Changing a nanobody against the copper chaperone PCu(A)C

How does a protein grip a surface that mixes flexible methionines and aromatic rings with charged side chains and exposed backbone? It has to cover the oily parts without depriving the polar groups of partners. That is the problem posed by this site on the copper chaperone PCu(A)C from Alginatibacterium sediminis, and our binder is a nanobody of 118 residues.

Target sequence: MSISSFAAIEVSDGYFRATPPGAPNSAAFLNLKNTSDQTISLLSASSPIAKTTELHTMTMDGDVMQMRKLESIDVSAQSTVQLKPGGLHVMFFGLESPLVEGESQKLQLEFSDGSFQMLELPVQKVKMMH

Starting nanobody: QVQLVETGGGLVQPGGSLKLSCAASGSITRAGTMGWYRQAPGKQRELVATMIVTLPFISEDSVKGRFTISRDNAKNTVYLQMNSLKPEDTAVYYCNAEKIPFSDEIYWGQGTQVTVSS

Folding the sequences together gives this model.
């Protein structure tokens, strides 16, 4: 018997990066709020917009860019993790078509508590902060 | 400002190998993303491979196992090693680069011709 439960992770402020011509890759950004008393991890993401989807982190150490694939993103009990430009993000390789500002695209997230969320997120330009 | 220069193209027999190079110069000191596209006569340009910092991605199943992308960050250069070349690999190969991932600033090279013919 399948038991349907409400996800303990609340997703907010999600969007896909709109792509300029010739960009082979893009990303999605969002907030993950864990309302439960247990750590819940984001295990994977997928979307029909791209051939491959991965979880990544990016940091700058001075002028040196560091980026690596993550197997998961942990969200501690009662905490929020932000996926943002220049930090944690969902990475899309090999876009099937350009991501056009003003449109929406689907994103599926898989969590360690066995839940899945299917989201429809807007495509927006990334604005870099000072 | 930023220039991308592709080299290494040429005429090669089926089964042969070529190594393409794409060097970035000008104000870009370290591109976050570099990659290769190709365009055969009468066809749309298609992604072949991309390298995000040190993370490679090969786009086409028909080239997986034959093509390898690599990068020398000290030289700000990306390479495409093409082995077991086939006539269908004949195309102009273009390099592109994005200085900072997701920054919308994409630079293109002028292309290098690869011709696989006996």
């Amino acid at each position: 018997m399948s038991i349907s439960s409400f996800a303990a992770i609340e997703v907010s402020d999600g969007y896909f990066r709109a792509t300029p011509p010739g960009a082979p890759n893009s990303a999605a950004f969002l907030n993950l709020k864990n309302t439960s008393d247990q750590t819940i991890s984001l295990l994977s993401a997928s979307s029909p917009i791209a051939k491959t989807t991965e979880l990544h982190t990016m940091t700058m150490d001075g002028d040196v860019m560091q980026m690596r694939k993550l197997e998961s993103i942990d969200v501690s009990a009662q905490s929020t993790v932000q996926l943002k430009p220049g930090g944690l993000h969902v990475m899309f390789f090999g876009l099937e078509s350009p991501l056009v500002e003003g449109e929406s695209q689907k994103l599926q997230l898989e969590f360690s508590d066995g839940s899945f969320q299917m989201l429809e997120l807007p495509v927006q330009k990334v604005k870099m902060m000072h | 400002q930023v220039q991308l220069v592709e080299t290494g193209g040429g005429l090669v027999q089926p089964g042969g190998s070529l190594k393409l190079s794409c060097a970035a110069s000008g104000s870009i000191t370290r591109a976050g993303t570099m990659g290769w596209y190709r365009q055969a006569p009468g066809k749309q340009r298609e992604l072949v491979a991309t390298m995000i910092v040190t993370l490679p991605f090969i786009s086409e199943d028909s080239v997986k196992g034959r093509f390898t992308i690599s990068r020398d960050n000290a030289k700000n250069t990306v390479y495409l090693q093409m082995n077991s070349l086939k006539p269908e690999d004949t195309a102009v190969y273009y390099c592109n680069a994005e200085k900072i991932p997701f920054s919308d600033e994409i630079y293109w090279g002028q292309g290098t011709q690869v011709t696989v013919s006996s």

All structures here are computed, and each effect reflects how a prediction model scores the interface, with nothing measured. Numbering runs sequentially along each chain and follows no antibody scheme. Every change is in the nanobody, whose binding loops are CDR1, CDR2 and CDR3, and each step is made on the best design so far and compared with it.

1. What happens with Ile106Glu, which puts a charge in CDR3 where isoleucine rests against the target's Pro20? Predicted affinity increases greatly, and the change is carried forward. Glu106 has no steady partner, but the nanobody shifts: its Arg30 gains a salt bridge to the target's Asp63 and its Leu47 reaches Ala23, while contacts with His89 and Gly22 lapse. The benefit may come from the new pose, since no contact of the glutamate explains it.

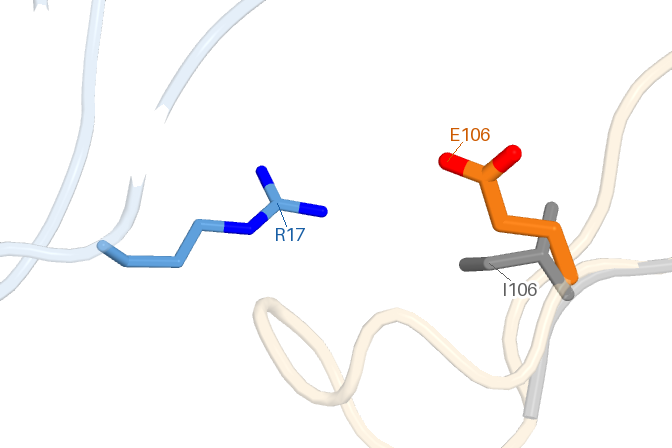
Ile106Glu near Arg17, with the old binder laid onto the new pose, the old side chain in gray, the new one in orange and target residues in blue. The close-ups each come from a single predicted structure, whose polar contacts are dashed; some don't hold up in repeat predictions, and the text doesn't count them.

2. Leu55 in CDR2 lies against the target's Met67 and Phe93, so how does Leu55Arg fare? It ranks lower, and leucine stays. Arginine touches Phe93 but not Met67, and the nanobody's Phe57 leaves the target's Asn25. A long, charged side chain probably suits this oily patch less well than leucine does.

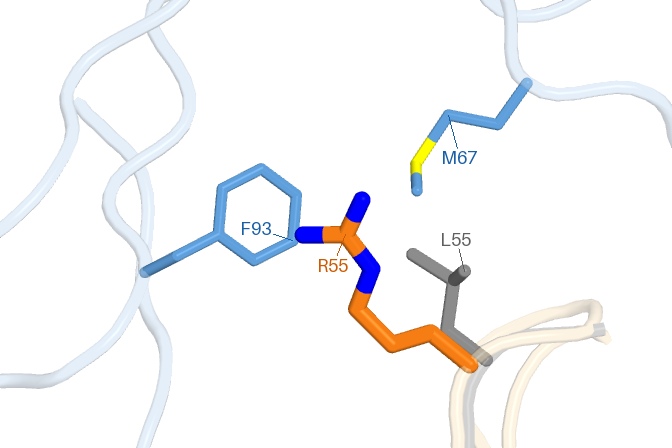
Leu55Arg beside the target's Met67 and Phe93.

3. What about Arg30Lys + Leu55Phe + Asp104Pro, one change in each loop? Arg30 pairs with the target's Asp63, and Leu55 covers Met67 and Phe93. Asp104 forms a salt bridge with Arg17, touches Lys125 and Val126, and hydrogen-bonds to the Val126 backbone. Computed binding goes down sharply, and the set is dropped. Lys30 still touches Asp63, Phe55 keeps only Met67, and Pro104 lies along Val126, Lys127 and Met128. Losing the salt bridges and hydrogen bond is a plausible cause, though no single change can be blamed.

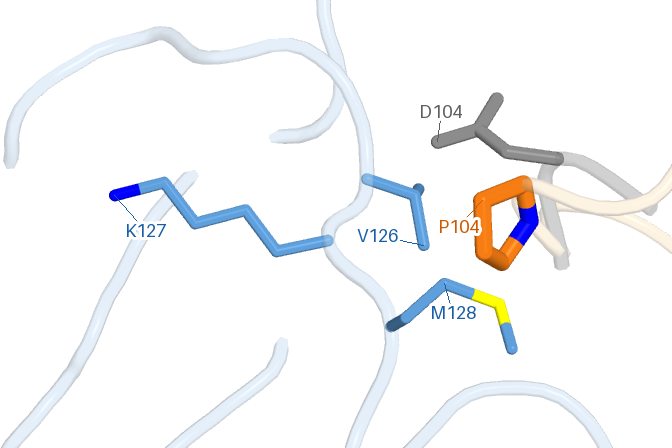
Asp104Pro with the target's Val126, Lys127 and Met128, the old binder laid onto the new pose.

4. Can a flexible chain stand in for a ring, as in Phe102Met? This CDR3 phenylalanine sits among the target's Arg17, Ser26, Ala27, Phe29, Met58 and Met91. By the model, the variant is far less likely to bind. It cannot be placed reliably on the target, which suggests that oiliness alone is insufficient and that the flat, rigid shape matters.

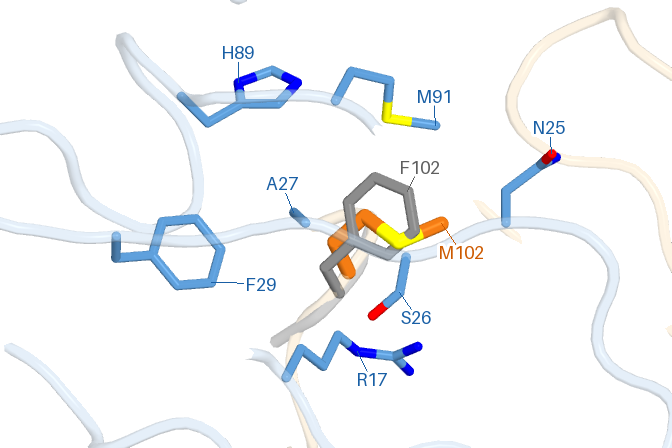
Phe102Met with the target's Arg17, Asn25, Ser26, Ala27, Phe29, His89 and Met91.

5. Where does Phe57Leu + Pro101Glu + Phe102Tyr lead? Phe57 in CDR2 touches the target's Pro24, Asn25 and Phe93, Pro101 in CDR3 meets Met58 and Met65, and Phe102 occupies the pocket just described. The combination is far inferior by the score and is set aside. The predicted arrangement is too uncertain to read contacts from. A charge beside methionines could be costly, but the three effects cannot be separated.

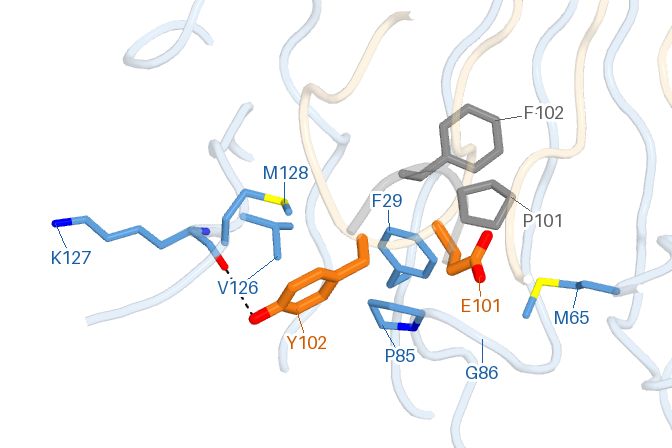
Phe102Tyr and Pro101Glu with the target's Phe29, Met65, Pro85, Gly86, Val126, Lys127 and Met128.

6. Ile100 in CDR3 leans on the target's Pro85, so what does Ile100Pro do? Predicted affinity decreases steeply, and isoleucine remains. The model finds no dependable way to dock this variant. Proline restricts the backbone and removes its amide hydrogen, so next to the nanobody's Pro101 it may distort the loop that presents Phe102.

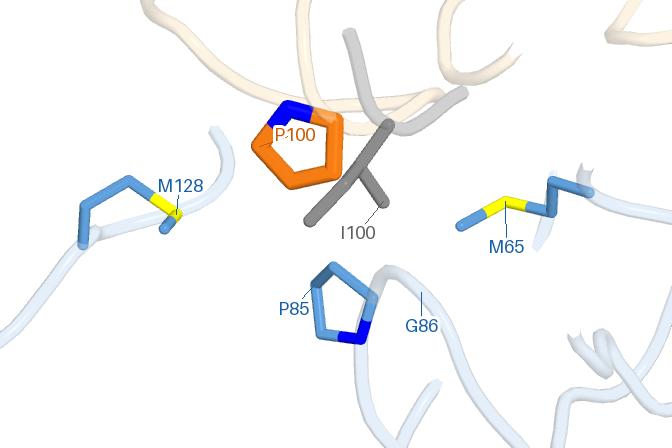
Ile100Pro with the target's Met65, Pro85, Gly86 and Met128.

7. How much does one hydroxyl matter when Phe102Tyr is made alone, on the ring that spans the target's Arg17, Ser26, Ala27, Phe29, Met58 and Met91? The design ranks lower and is not kept. Tyrosine retains all of these neighbours except the methionines. Its polar tip probably makes the ring sit less comfortably in a largely nonpolar pocket.

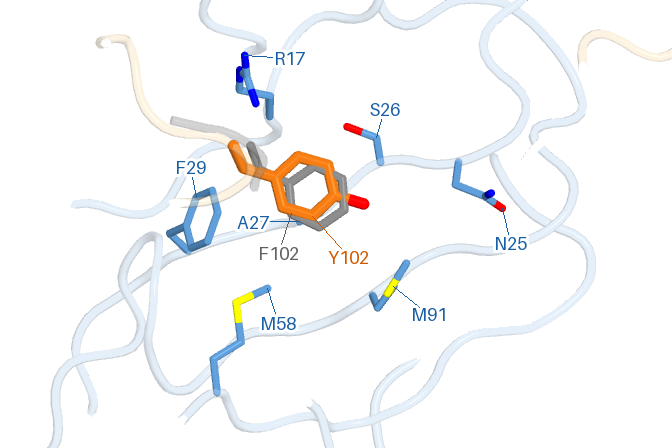
Phe102Tyr with the target's Arg17, Asn25, Ser26, Ala27, Phe29, Met58 and Met91.

8. And if Phe102Trp offers that same pocket, between the target's Arg17, Phe29 and methionines, a larger ring system? Computed binding goes down a long way, so phenylalanine stays. Tryptophan adds the target's Asn25 and His89 but loses Met58, and the nanobody's Phe57 parts from Asn25. The extra bulk may disturb the surrounding fit, although the contacts alone hardly explain so large a drop.

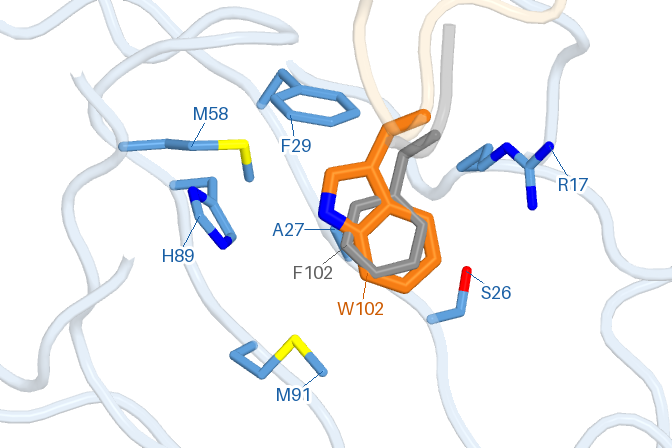
Phe102Trp with the target's Arg17, Ser26, Ala27, Phe29, Met58, His89 and Met91.

9. What if the side chain shrinks instead, with Phe102Thr replacing the ring that reaches from the target's Arg17 to Met91? This variant is far inferior by the score and is discarded. No trustworthy complex emerges. Short, branched and partly polar, threonine presumably cannot cover the surface that the ring does.

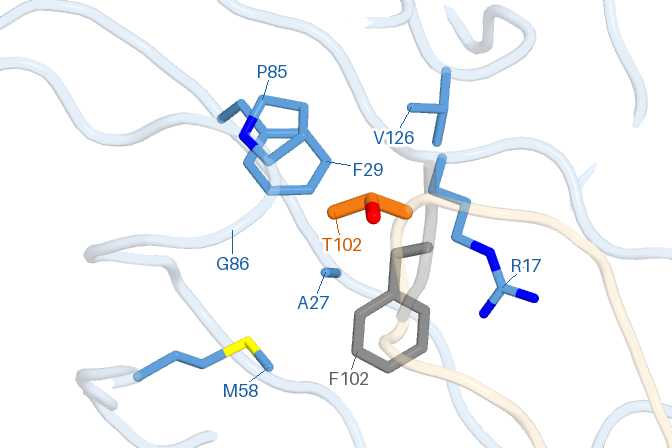
Phe102Thr with the target's Arg17, Ala27, Phe29, Met58, Pro85, Gly86 and Val126.

10. How does CDR1 respond to Ile28Lys + Arg30Ser + Ala31Ile? Ile28 and Ala31 have no steady target partners, while Arg30 holds the salt bridge to the target's Asp63. Predicted affinity increases, and all three changes join the best design so far. Ser30 makes a backbone-to-backbone hydrogen bond with Asp63 and also bonds to the Met65 backbone. The nanobody's Thr29 now meets Met60 and Asp63, Lys28 grazes Asp63, and Ile31 has no lasting contact. Closer backbone pairing may outweigh the lost salt bridge, but the credit belongs to the set.

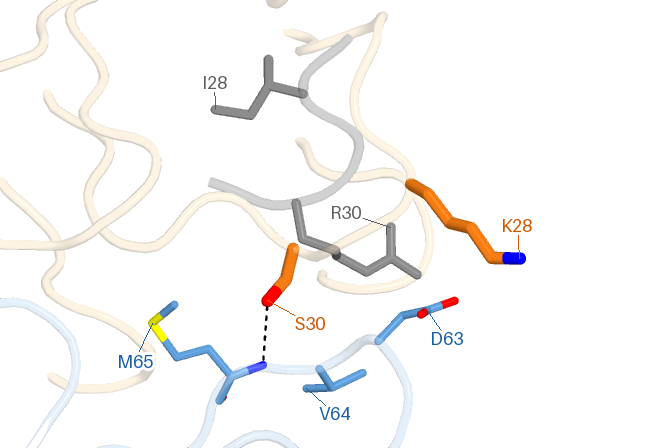
Arg30Ser and Ile28Lys with the target's Asp63, Val64 and Met65.

11. What comes of Ser30His + Val53Trp + Phe102Ile? Ser30 bonds to the target backbone at Asp63 and Met65, Val53 in CDR2 nestles against Met65 and Met67, and Phe102 fills its pocket. The design ranks far lower, and none of these is retained. Its placement on the target is uncertain. Removing the ring could be enough, given steps 4 and 9, but crowding from the two enlarged residues may contribute.

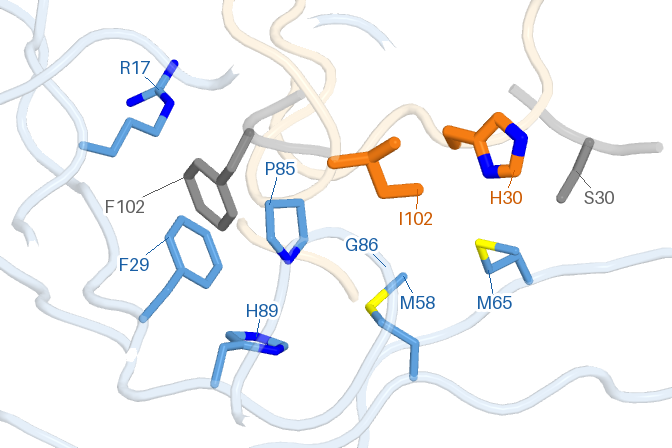
Phe102Ile and Ser30His with the target's Arg17, Phe29, Met58, Met65, Pro85, Gly86 and His89.

12. What should we expect from Phe57Thr + Phe102Tyr + Asp104Glu? Phe57 now only brushes the target's Pro24, Phe102 is in its usual pocket, and Asp104 pairs with Arg17. The model makes this variant much less likely to bind, and it is dropped. Thr57 has no steady partner, and Tyr102 gains a backbone hydrogen bond to Arg17 while losing Met58. Glu104 trades the salt bridge for backbone pairing with Lys127. Tyrosine is unfavorable alone in step 7, and the missing salt bridge may add to the cost.

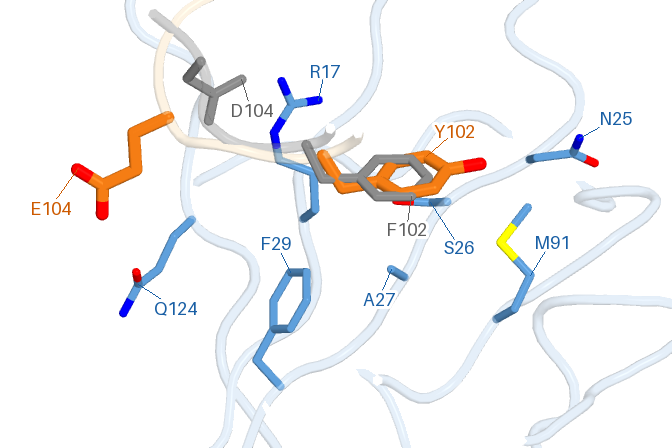
Phe102Tyr and Asp104Glu with the target's Arg17, Asn25, Ser26, Ala27, Phe29, Met91 and Gln124.

13. Does Thr54Asn matter, at a CDR2 position with no steady target contact? The variant is superior by the score and becomes the best design so far. Asn54 lies against the target's Gln66 and hydrogen-bonds to the Met67 backbone. The nanobody's Ser30 and framework Asn73 also reach Val64, although Thr29 leaves Asp63 and Pro101 leaves Met65. The amide probably has the reach to find a backbone partner that threonine misses.

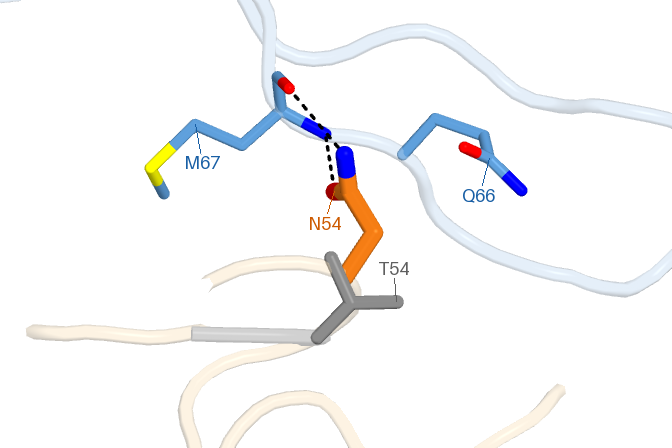
Thr54Asn with the target's Gln66 and Met67.

14. With Asn54 next door, how does Leu55Arg behave where leucine still covers the target's Met67 and Phe93? Computed binding goes down, and leucine is retained. This time arginine keeps both neighbours and forms a salt bridge with the target's Glu54. However, the nanobody's Asn54 loses its backbone bond, Ser30 leaves Val64 and Ile58 leaves Pro24. The ion pair apparently fails to repay the disturbance of fitting arginine into this patch.

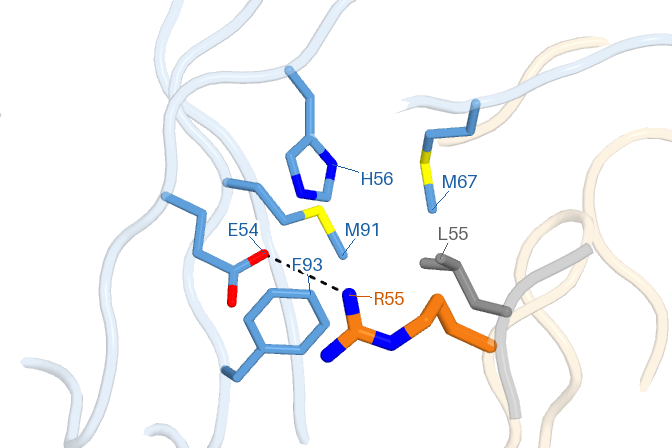
Leu55Arg with the target's Glu54, His56, Met67, Met91 and Phe93.

15. What does a negative charge do in Phe102Asp, replacing a ring that now touches the target's Arg17, Asn25, Ser26, Ala27, Phe29, His89 and Met91? Predicted affinity decreases, and the change is not adopted. The pose shifts, with Asp102 meeting the target's Met58 and Pro85 and bonding to the Gly86 backbone. The nanobody's Asp104 loses its bonds to Arg17 and Val126. Leaving the pocket probably explains the loss, while the alternative pose may be why it is milder than with methionine or threonine.

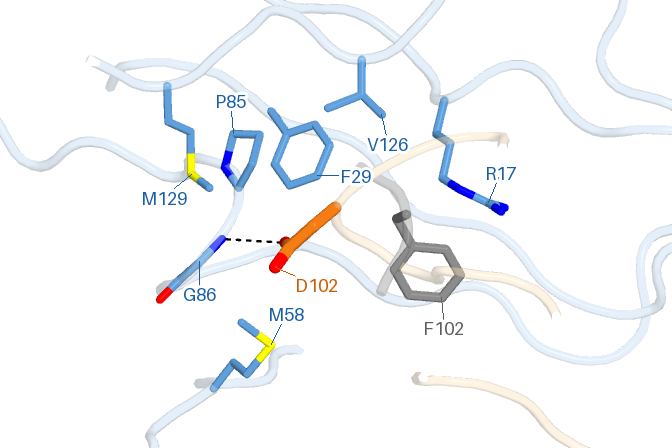
Phe102Asp with the target's Arg17, Phe29, Met58, Pro85, Gly86, Val126 and Met129.

16. How does Ile100Phe compare with the isoleucine that rests on the target's Pro85? It ranks lower, so isoleucine stays. The ring meets the target's Met65 and Gly86 instead. The nanobody's Phe102 and Ser103 gain backbone hydrogen bonds to Arg17, but Asp104 loses its salt bridge there. As with proline, the likely trouble is an altered CDR3 shape.

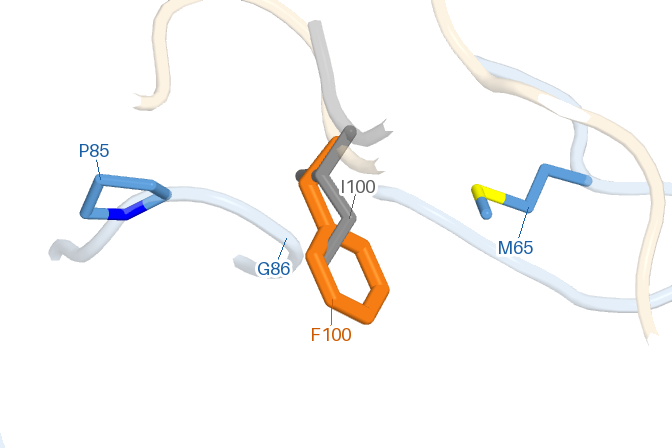
Ile100Phe with the target's Met65, Pro85 and Gly86.

17. Gly32 in CDR1 makes only glancing contact with the target's Met65, so what follows from Gly32Ile? Computed binding goes down heavily, and glycine is kept. Isoleucine reaches the target's Met58 and Met65, but the nanobody's Val53 loses both Met65 and Met67. The added bulk seems to displace an existing fit, and the loop may also need glycine's flexibility.

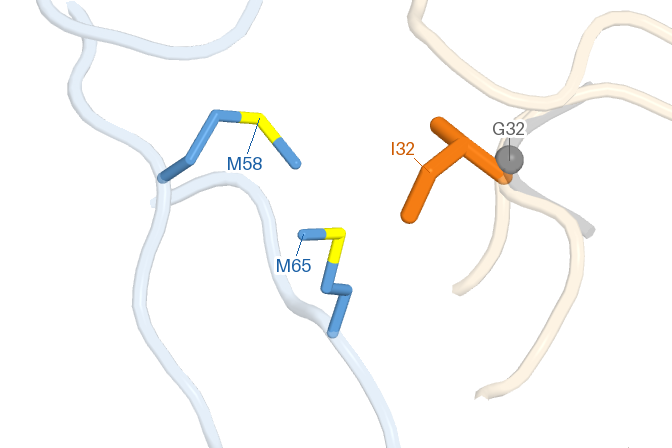
Gly32Ile with the target's Met58 and Met65.

The best design overall is the one from step 13, carrying Ile28Lys + Arg30Ser + Ala31Ile + Thr54Asn + Ile106Glu. It ranks far higher than the start, and the model is confident of its interface.

Final nanobody: QVQLVETGGGLVQPGGSLKLSCAASGSKTSIGTMGWYRQAPGKQRELVATMIVNLPFISEDSVKGRFTISRDNAKNTVYLQMNSLKPEDTAVYYCNAEKIPFSDEEYWGQGTQVTVSS

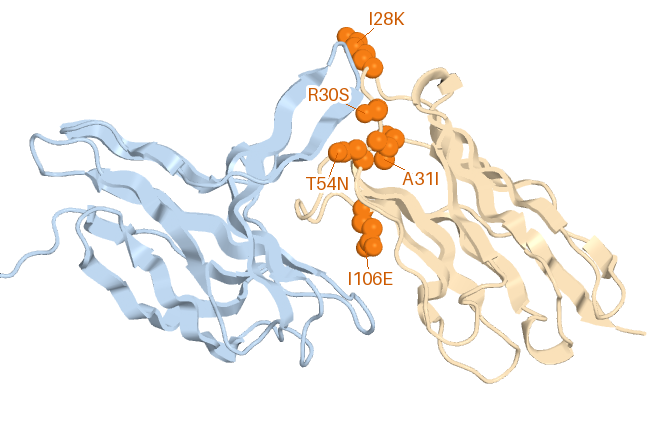
The whole final complex, with the target in pale blue, the binder in pale orange and side chains that differ from the start as orange spheres.

So what does this target want from a binder? The predictions favor phenylalanine at nanobody position 102, in the pocket lined by the target's Arg17, Ala27, Phe29 and Met91, over every replacement tried. Around that ring, the favored design keeps Ile100 on the target's Pro85 and Pro101 on Met58 and Met67, with acidic Glu98 and Asp104 pairing with Arg17. Glutamate is preferred to isoleucine at nanobody position 106, even without a steady partner.

Along the target's methionine-rich stretch, the predictions favor modest nonpolar side chains, with the nanobody's Ile52, Val53 and Leu55 covering Met65, Met67 and Phe93 between them. Small polar residues serve the exposed target backbone: Ser30, within its set of CDR1 changes, bonds at Asp63 and Met65, and Asn54 bonds at Met67. On the nanobody, the predictions argue against bulk at position 32, arginine at 55, proline or phenylalanine at 100, and giving up the phenylalanine at 102. A new contact is worth little in these models when making it disturbs the ones already there.